# A helical minibinder against a phenylalanine-tRNA ligase B1 domain

The binder covered a hydrophobic surface formed by the target's helices, strands and loops, with an acidic patch to one side. The target was the phenylalanine-tRNA ligase beta subunit B1 domain-containing protein of Lactuca virosa, possibly just one domain of it.

Target sequence: MPTVSVGRDLLFEALGCTYTQNEFEELCFDFGIELDDVTTEKEIIRKEKHLKEDQDTGGDEEIIYKIDVPANRC

Starting binder, 80 residues: SLKEEIERKMEETKEKAFQAFDEGEAEAEEKIEELREELDEEEVEREARKLYTRVFANMLKYFIAGKKEIKALEEKLASS

Here is the predicted structure of the unmutated complex.
């Protein structure tokens, strides 16, 4: 199932409003979408490059939502 | 009946929202392929995330609008 990575702040800017994480999860659940993970750009880069916790990764602390949009959309 | 109308509206909302996502995803992928010719991998990844954020937001707007309409119908049902 495809997972989409979106920037939280850009998403809320595009929507014109903000949601708490709980409100966002509830909205997703109502329509069969799942919030799989909340991470940051730095953490994604750290994992991808297999860096240690104390190494400079580049990237910023932008909050990233990983969202599962199901291919079967019943 | 109002109950049947609510069910139809939910299905219409999902259909419209996911269709918008599918169309937006196709457009985003075309743009991403063009960017690969001009940008490095990290730059493409950042631009792709911005594009998908906007595609996802557009889909959510359909869900949000549909949720408001469904809530209004549910209130009618509860008051009848």
């Amino acid at each position: 199932m495809p997972t989409v990575s979106v920037g939280r702040d850009l998403l809320f800017e595009a929507l014109g409003c903000t949601y708490t994480q709980n409100e966002f999860e509830e909205l997703c659940f109502d329509f069969g979408i799942e919030l799989d993970d909340v991470t940051t750009e730095k953490e994604i880069i750290r994992k991808e490059k297999h860096l240690k916790e104390d190494q400079d990764t580049g990237g910023d602390e932008e909050i990233i939502y990983k969202i599962d949009v199901p291919a079967n959309r019943c | 009946s109002l109950k049947e109308e609510i069910e139809r509206k939910m299905e219409e909302t999902k259909e419209k929202a996911f269709q918008a996502f599918d169309e937006g995803e196709a457009e985003a992928e075309e743009k991403i392929e063009e960017l690969r010719e001009e940008l490095d991998e990290e730059e493409v990844e950042r631009e792709a995330r911005k594009l998908y954020t906007r595609v996802f937001a557009n889909m959510l707007k359909y869900f949000i609008a549909g949720k408001k309409e469904i809530k209004a119908l549910e209130e009618k049902l509860a008051s009848s």

All structures and binding effects here were computed, not measured. Each variant was built on the best design so far. Edited residues always belong to the binder, and the residues they touch belong to the target.

## The Phe31 edge and the acidic patch

The first variant combined Met10Glu, Glu41Asp and Ala65Pro. Of the original residues, only Met10 touched the target, at Phe31. Following these edits, the complex was predicted to be less stable. None of the new residues made steady contact. Losing a hydrophobic contact may have hurt, as may placing proline in a helix.

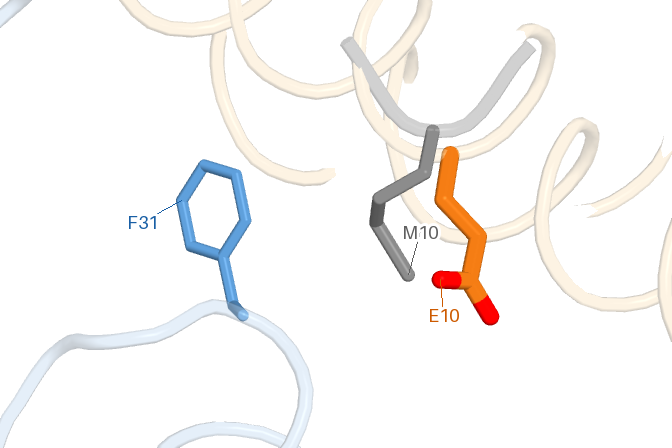
Met10Glu beside target Phe31, with the old side chain gray, the new one orange and the target blue. The close-ups each come from a single predicted structure, whose polar contacts are dashed; the text counts only contacts that most of the models share.

Next came Arg49His, Thr53Leu and Lys61Leu. Arg49 had lain against target Ser5, Val6 and Ile64 and formed a salt bridge with Glu41, while Thr53 and Lys61 hydrogen-bonded to the backbone of Gly7 and Ala14, respectively. The computed verdict was destabilizing. His49 made no steady contact, and the leucines kept their predecessors' packing without the hydrogen bonds, suggesting that these polar links mattered.

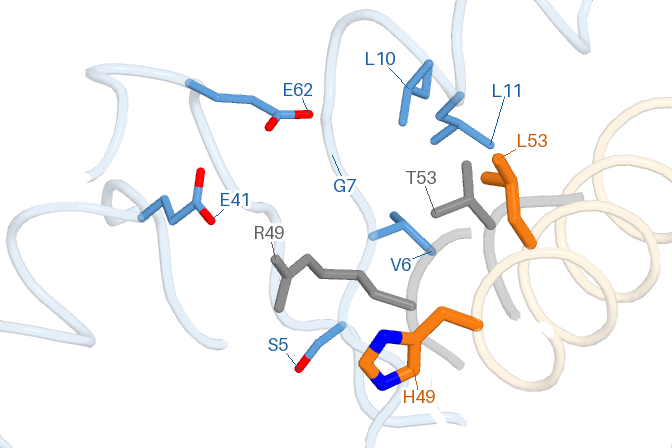
Thr53Leu and Arg49His near target Val6, Gly7, Leu10 and Glu41.

Glu45Arg, Glu47Met and Phe63Met followed. Glu45 had sat near the like-charged target Glu48, Glu47 had no partner, and Phe63 rested on Phe31 and Ile33. Predicted binding went up, and all three edits were carried forward. Arg45 paired with target Glu41 and Glu48 and touched Ile45, Met63 kept the old contacts, and Met47 made none. Turning repulsion into attraction was the likeliest benefit, though it was not isolated.

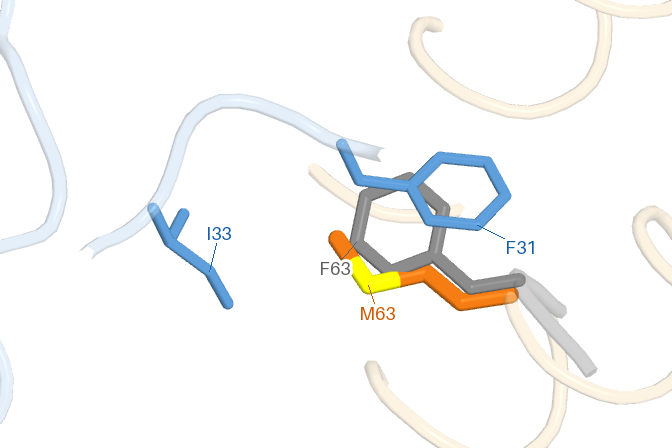
Phe63Met beside target Phe31 and Ile33.

Phe18Lys, Arg45Glu and Lys67Glu replaced a ring lying on target Ile33, Val69 and Arg73, the new arginine, and a lysine paired with Asp30. This binder was predicted to bind far more weakly than the best design so far. Lys18 only grazed the target, while Glu45 and Glu67 faced Glu48 and Asp30. Repulsion at two sites probably compounded the lost packing.

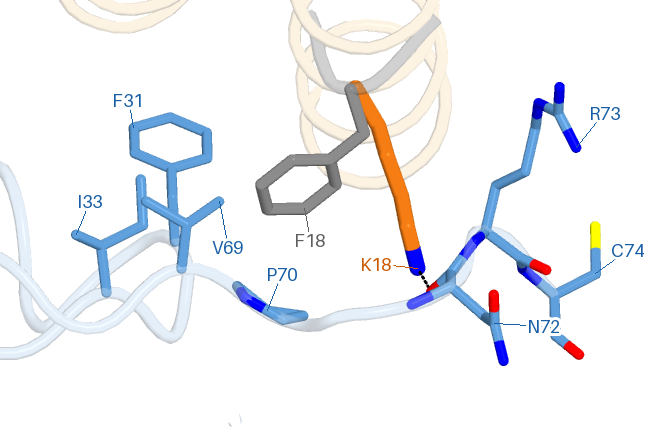
Phe18Lys near target Ile33, Val69, Pro70 and Arg73.

Phe18Tyr, Arg49Glu and Tyr52His altered that same ring, an arginine paired with target Glu41, and a tyrosine resting on Val4. The modelled complex became less stable. Tyr18 hydrogen-bonded to the backbone of Phe31 but left Ile33 and Val69, and His52 made little contact. Glu49 sat near target Glu41 and Glu62, again suggesting a penalty for negative charge at this patch.

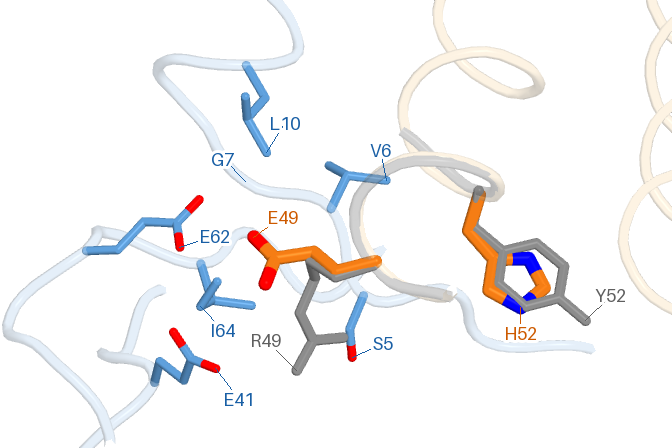
Arg49Glu and Tyr52His near target Ser5, Val6, Glu41 and Glu62.

## The hydrophobic centre and its neighbours

Arg49Lys, Phe56Leu and Met63Ser reached into the centre, where Phe56 touched target Val6, Leu11, Phe24, Ile33 and Ile67; Arg49 and Met63 packed on either side. The prediction was destabilizing for binding. Leu56 lost Phe24 and Ile33, Ser63 lost Ile33, and Lys49 formed salt bridges without arginine's packing. Thinner packing overall was a plausible cause.

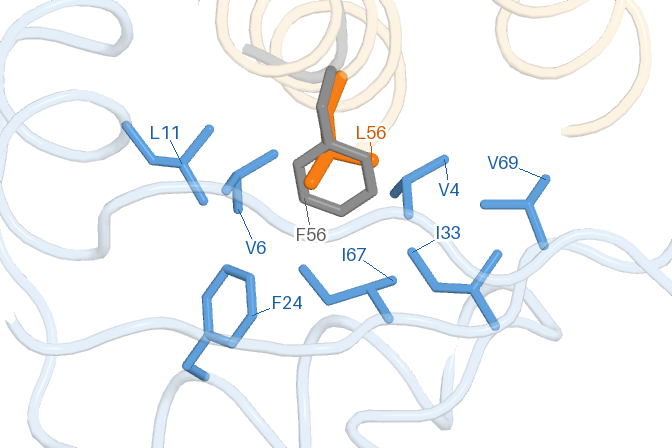
Phe56Leu among target Val6, Leu11, Phe24, Ile33 and Ile67.

Phe18Tyr, Tyr52Phe and Phe56Leu changed the rings lying against target Val69, Val4 and the centre, respectively. Computed binding went down. Phe52 still touched Val4, but Tyr18 lost Val69 and Leu56 again missed Phe24 and Ile33. As in the previous variant, binder Thr53 lost its hydrogen bond and Arg45 one salt bridge, so the cost may have been partly indirect.

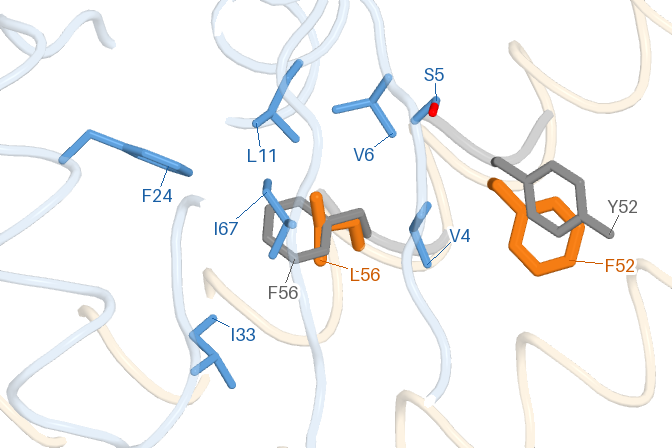
Phe56Leu and Tyr52Phe near target Val4, Val6, Leu11 and Ile67.

Thr53Met, Phe56Tyr and Leu60Tyr enlarged the threonine bonded to target Gly7, the central ring, and a leucine touching Leu11 and Leu15. This binder was expected to bind more weakly. Tyr56 hydrogen-bonded to the backbone of Ile67 and Tyr60 reached Phe24, Leu27 and Cys28, but Met53 gave up the Gly7 bond. That loss, or crowding, may have outweighed the new contacts.

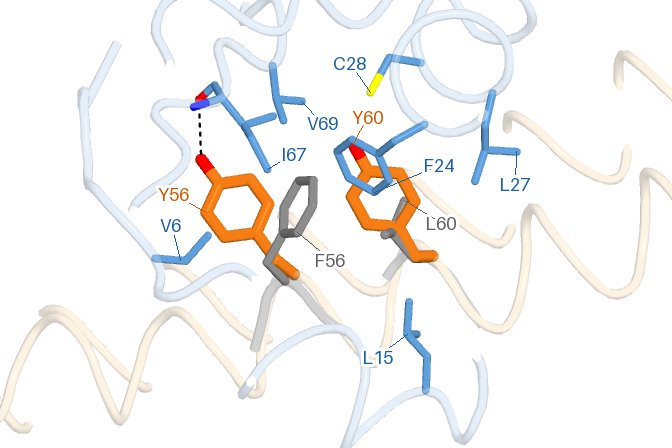
Phe56Tyr and Leu60Tyr near target Leu15, Phe24, Leu27 and Ile67.

Phe18Trp, Arg45Asn and Arg49Asn changed the ring on target Ile33 and two arginines paired with the acidic patch. Afterwards, the predicted complex was less stable. Trp18 kept the old contacts and added Pro70, but Asn45 had no steady partner and Asn49 only brushed Ser5. The short, neutral asparagines probably accounted for the decline.

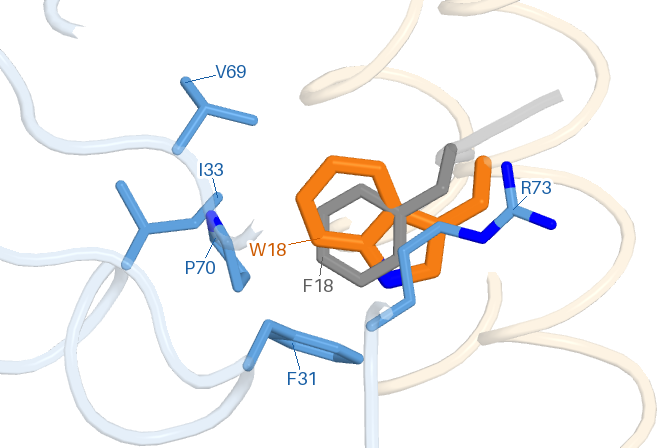
Phe18Trp near target Ile33, Val69, Pro70 and Arg73.

Phe56Ile replaced the central ring, alongside Glu75Ala and Ser79Ala at positions with no steady contact. The computed verdict was roughly neutral, and the edits were not kept. Ile56 touched target Val4, Val6 and Leu11, while binder Leu60 picked up Phe24. An aromatic ring therefore seemed dispensable here.

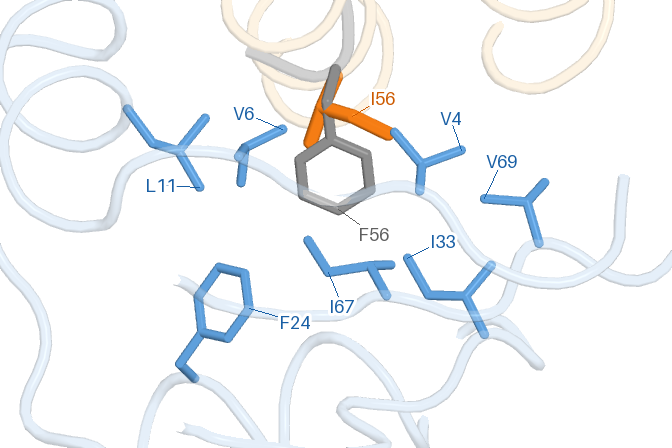
Phe56Ile among target Val4, Val6, Leu11 and Phe24.

Phe21Lys, Arg45Lys and Phe56Tyr altered a ring on target Val4 and Val69, the arginine bridging Glu41 and Glu48, and the central ring. Predicted binding fell. Lys21 kept only Val69, Tyr56 touched only Val4 and Val69, and Lys45 found no steady partner. Reduced packing probably contributed, and positive charge alone seemed insufficient to hold the salt bridges at position 45.

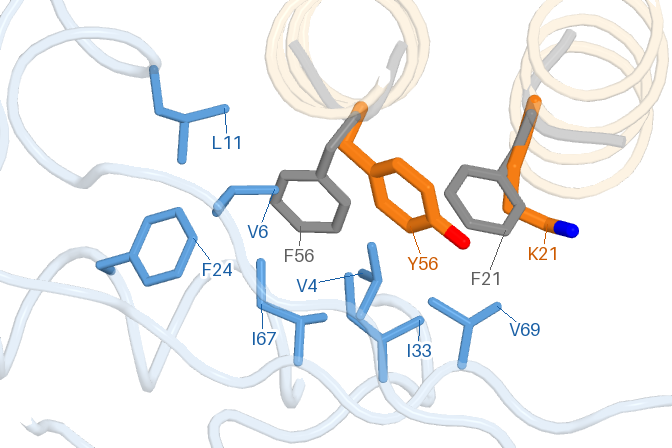
Phe56Tyr and Phe21Lys near target Val4, Val6 and Val69.

Glu11Arg and Glu42Leu, both at positions without steady contact, accompanied another try of Phe56Ile in the centre. This binder was predicted to bind more strongly and became the best design so far. Ile56 packed as it had earlier, Arg11 had no partner, and Leu42 skimmed target Glu41 and Ile45. Binder Arg46 took over Arg45's salt bridge to Glu41. Since the earlier Ile56 variant was neutral, removing two negative charges from the binder of an acidic target may have helped, but the contacts did not settle this.

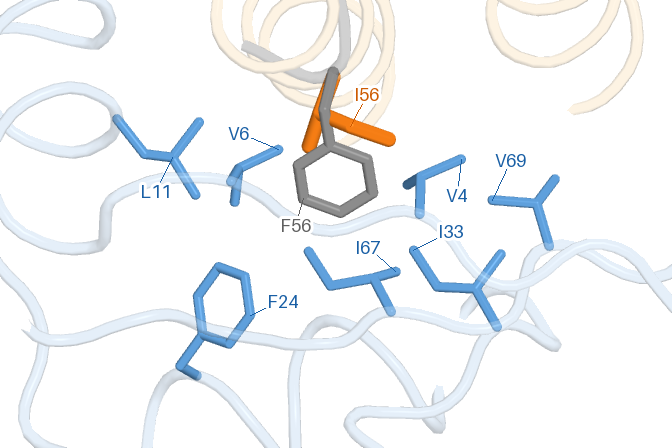
Phe56Ile with target Val4, Val6, Leu11 and Ile67.

Glu33Ala and Glu38Ser changed two more residues without partners, while Ile56Met replaced the isoleucine on target Val4, Val6 and Leu11. The modelled complex was about equally stable, and the edits were not retained. Met56 traded Val6 for Ile67, apparently an even exchange.

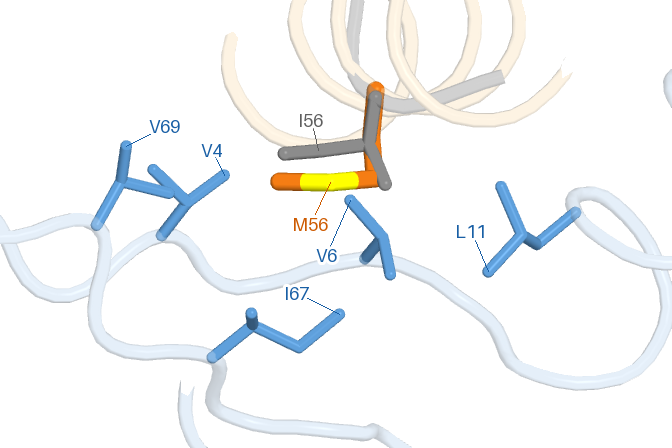
Ile56Met among target Val4, Val6, Leu11 and Ile67.

## The flanks of the interface

Thr13Met, Arg45Phe and Thr53Ser came next. Thr13 had touched target Phe31, Arg45 paired with Glu48, and Thr53 nestled against Val6, Leu10 and Leu11. The predicted effect was destabilizing. Met13 kept Phe31, and Phe45 found new packing but no salt bridge. Ser53 preserved the Gly7 hydrogen bond yet lost Val6 and Leu11. Either the missing charge or threonine's missing methyl group could explain the result.

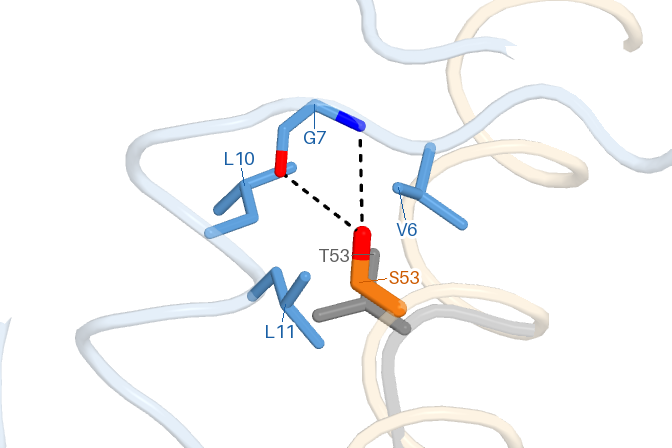
Thr53Ser beside target Val6, Gly7, Leu10 and Leu11.

Glu7Ala, Ile56Met and Ile64Pro changed a glutamate with no partner, the central isoleucine, and an isoleucine on target Tyr19 and Leu27. Computed binding dropped steeply, and the binder could not be placed reliably on the target. Because Met56 had been tolerated, the main suspect was proline, which lacks the backbone hydrogen needed within a helix.

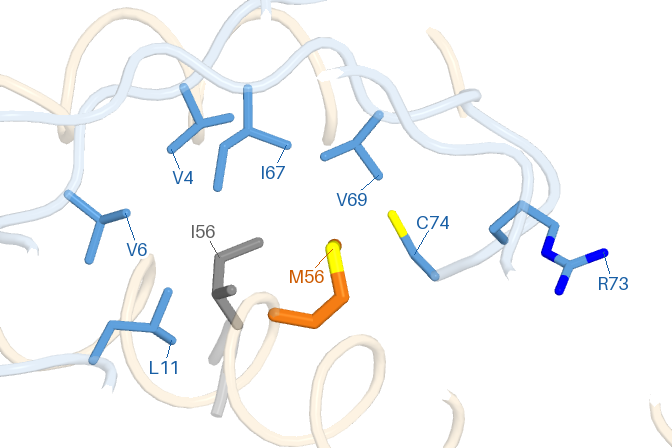
Ile56Met with target Val4, Val6, Leu11 and Val69.

Phe21Leu, Arg46Leu and Ile64Gln replaced residues touching, in turn, target Val69, Glu41, and Tyr19 with Leu27. This binder was predicted to bind more weakly. Leu21 kept Val69 and added Met1, Leu46 lost contact, and Gln64 hydrogen-bonded to Tyr19 but left Leu27. The new contacts apparently did not repay the lost salt bridge and packing.

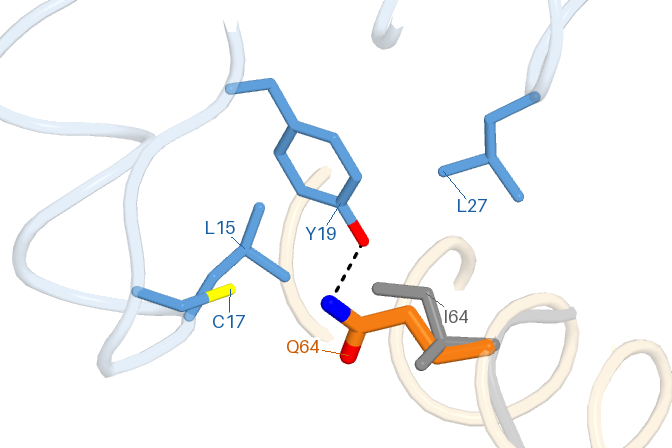
Ile64Gln beside target Leu15, Tyr19 and Leu27.

## The interface as a whole

The best design overall carried Glu11Arg, Glu42Leu, Glu45Arg, Glu47Met, Phe56Ile and Phe63Met. It was predicted to bind better than the start, with a confidently modelled interface.

Final sequence: SLKEEIERKMRETKEKAFQAFDEGEAEAEEKIEELREELDELEVRRMARKLYTRVIANMLKYMIAGKKEIKALEEKLASS

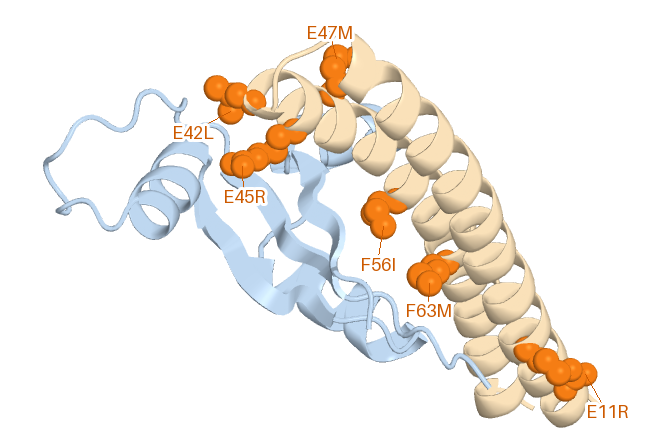
The final complex, with the target pale blue, the binder pale orange and side chains that differ from the start as orange spheres.

Because edits came in groups, the lessons for single positions remained inferences. The predictions favored a hydrophobic centre, with isoleucine, phenylalanine or methionine at binder position 56; leucine and tyrosine there appeared only in variants that fared worse. Binder Phe18, Phe21, Tyr52, Leu60, Met63 and Ile64 supplied the surrounding packing, and Thr53 combined packing with a hydrogen bond to the target's backbone.

At the rim, the predictions favored arginines at binder positions 45, 46 and 49, facing target Glu41 and Glu48, and lysine at 67, facing Asp30. They argued against acidic residues opposite those sites, polar replacements for the packing residues, and proline within the binding helix.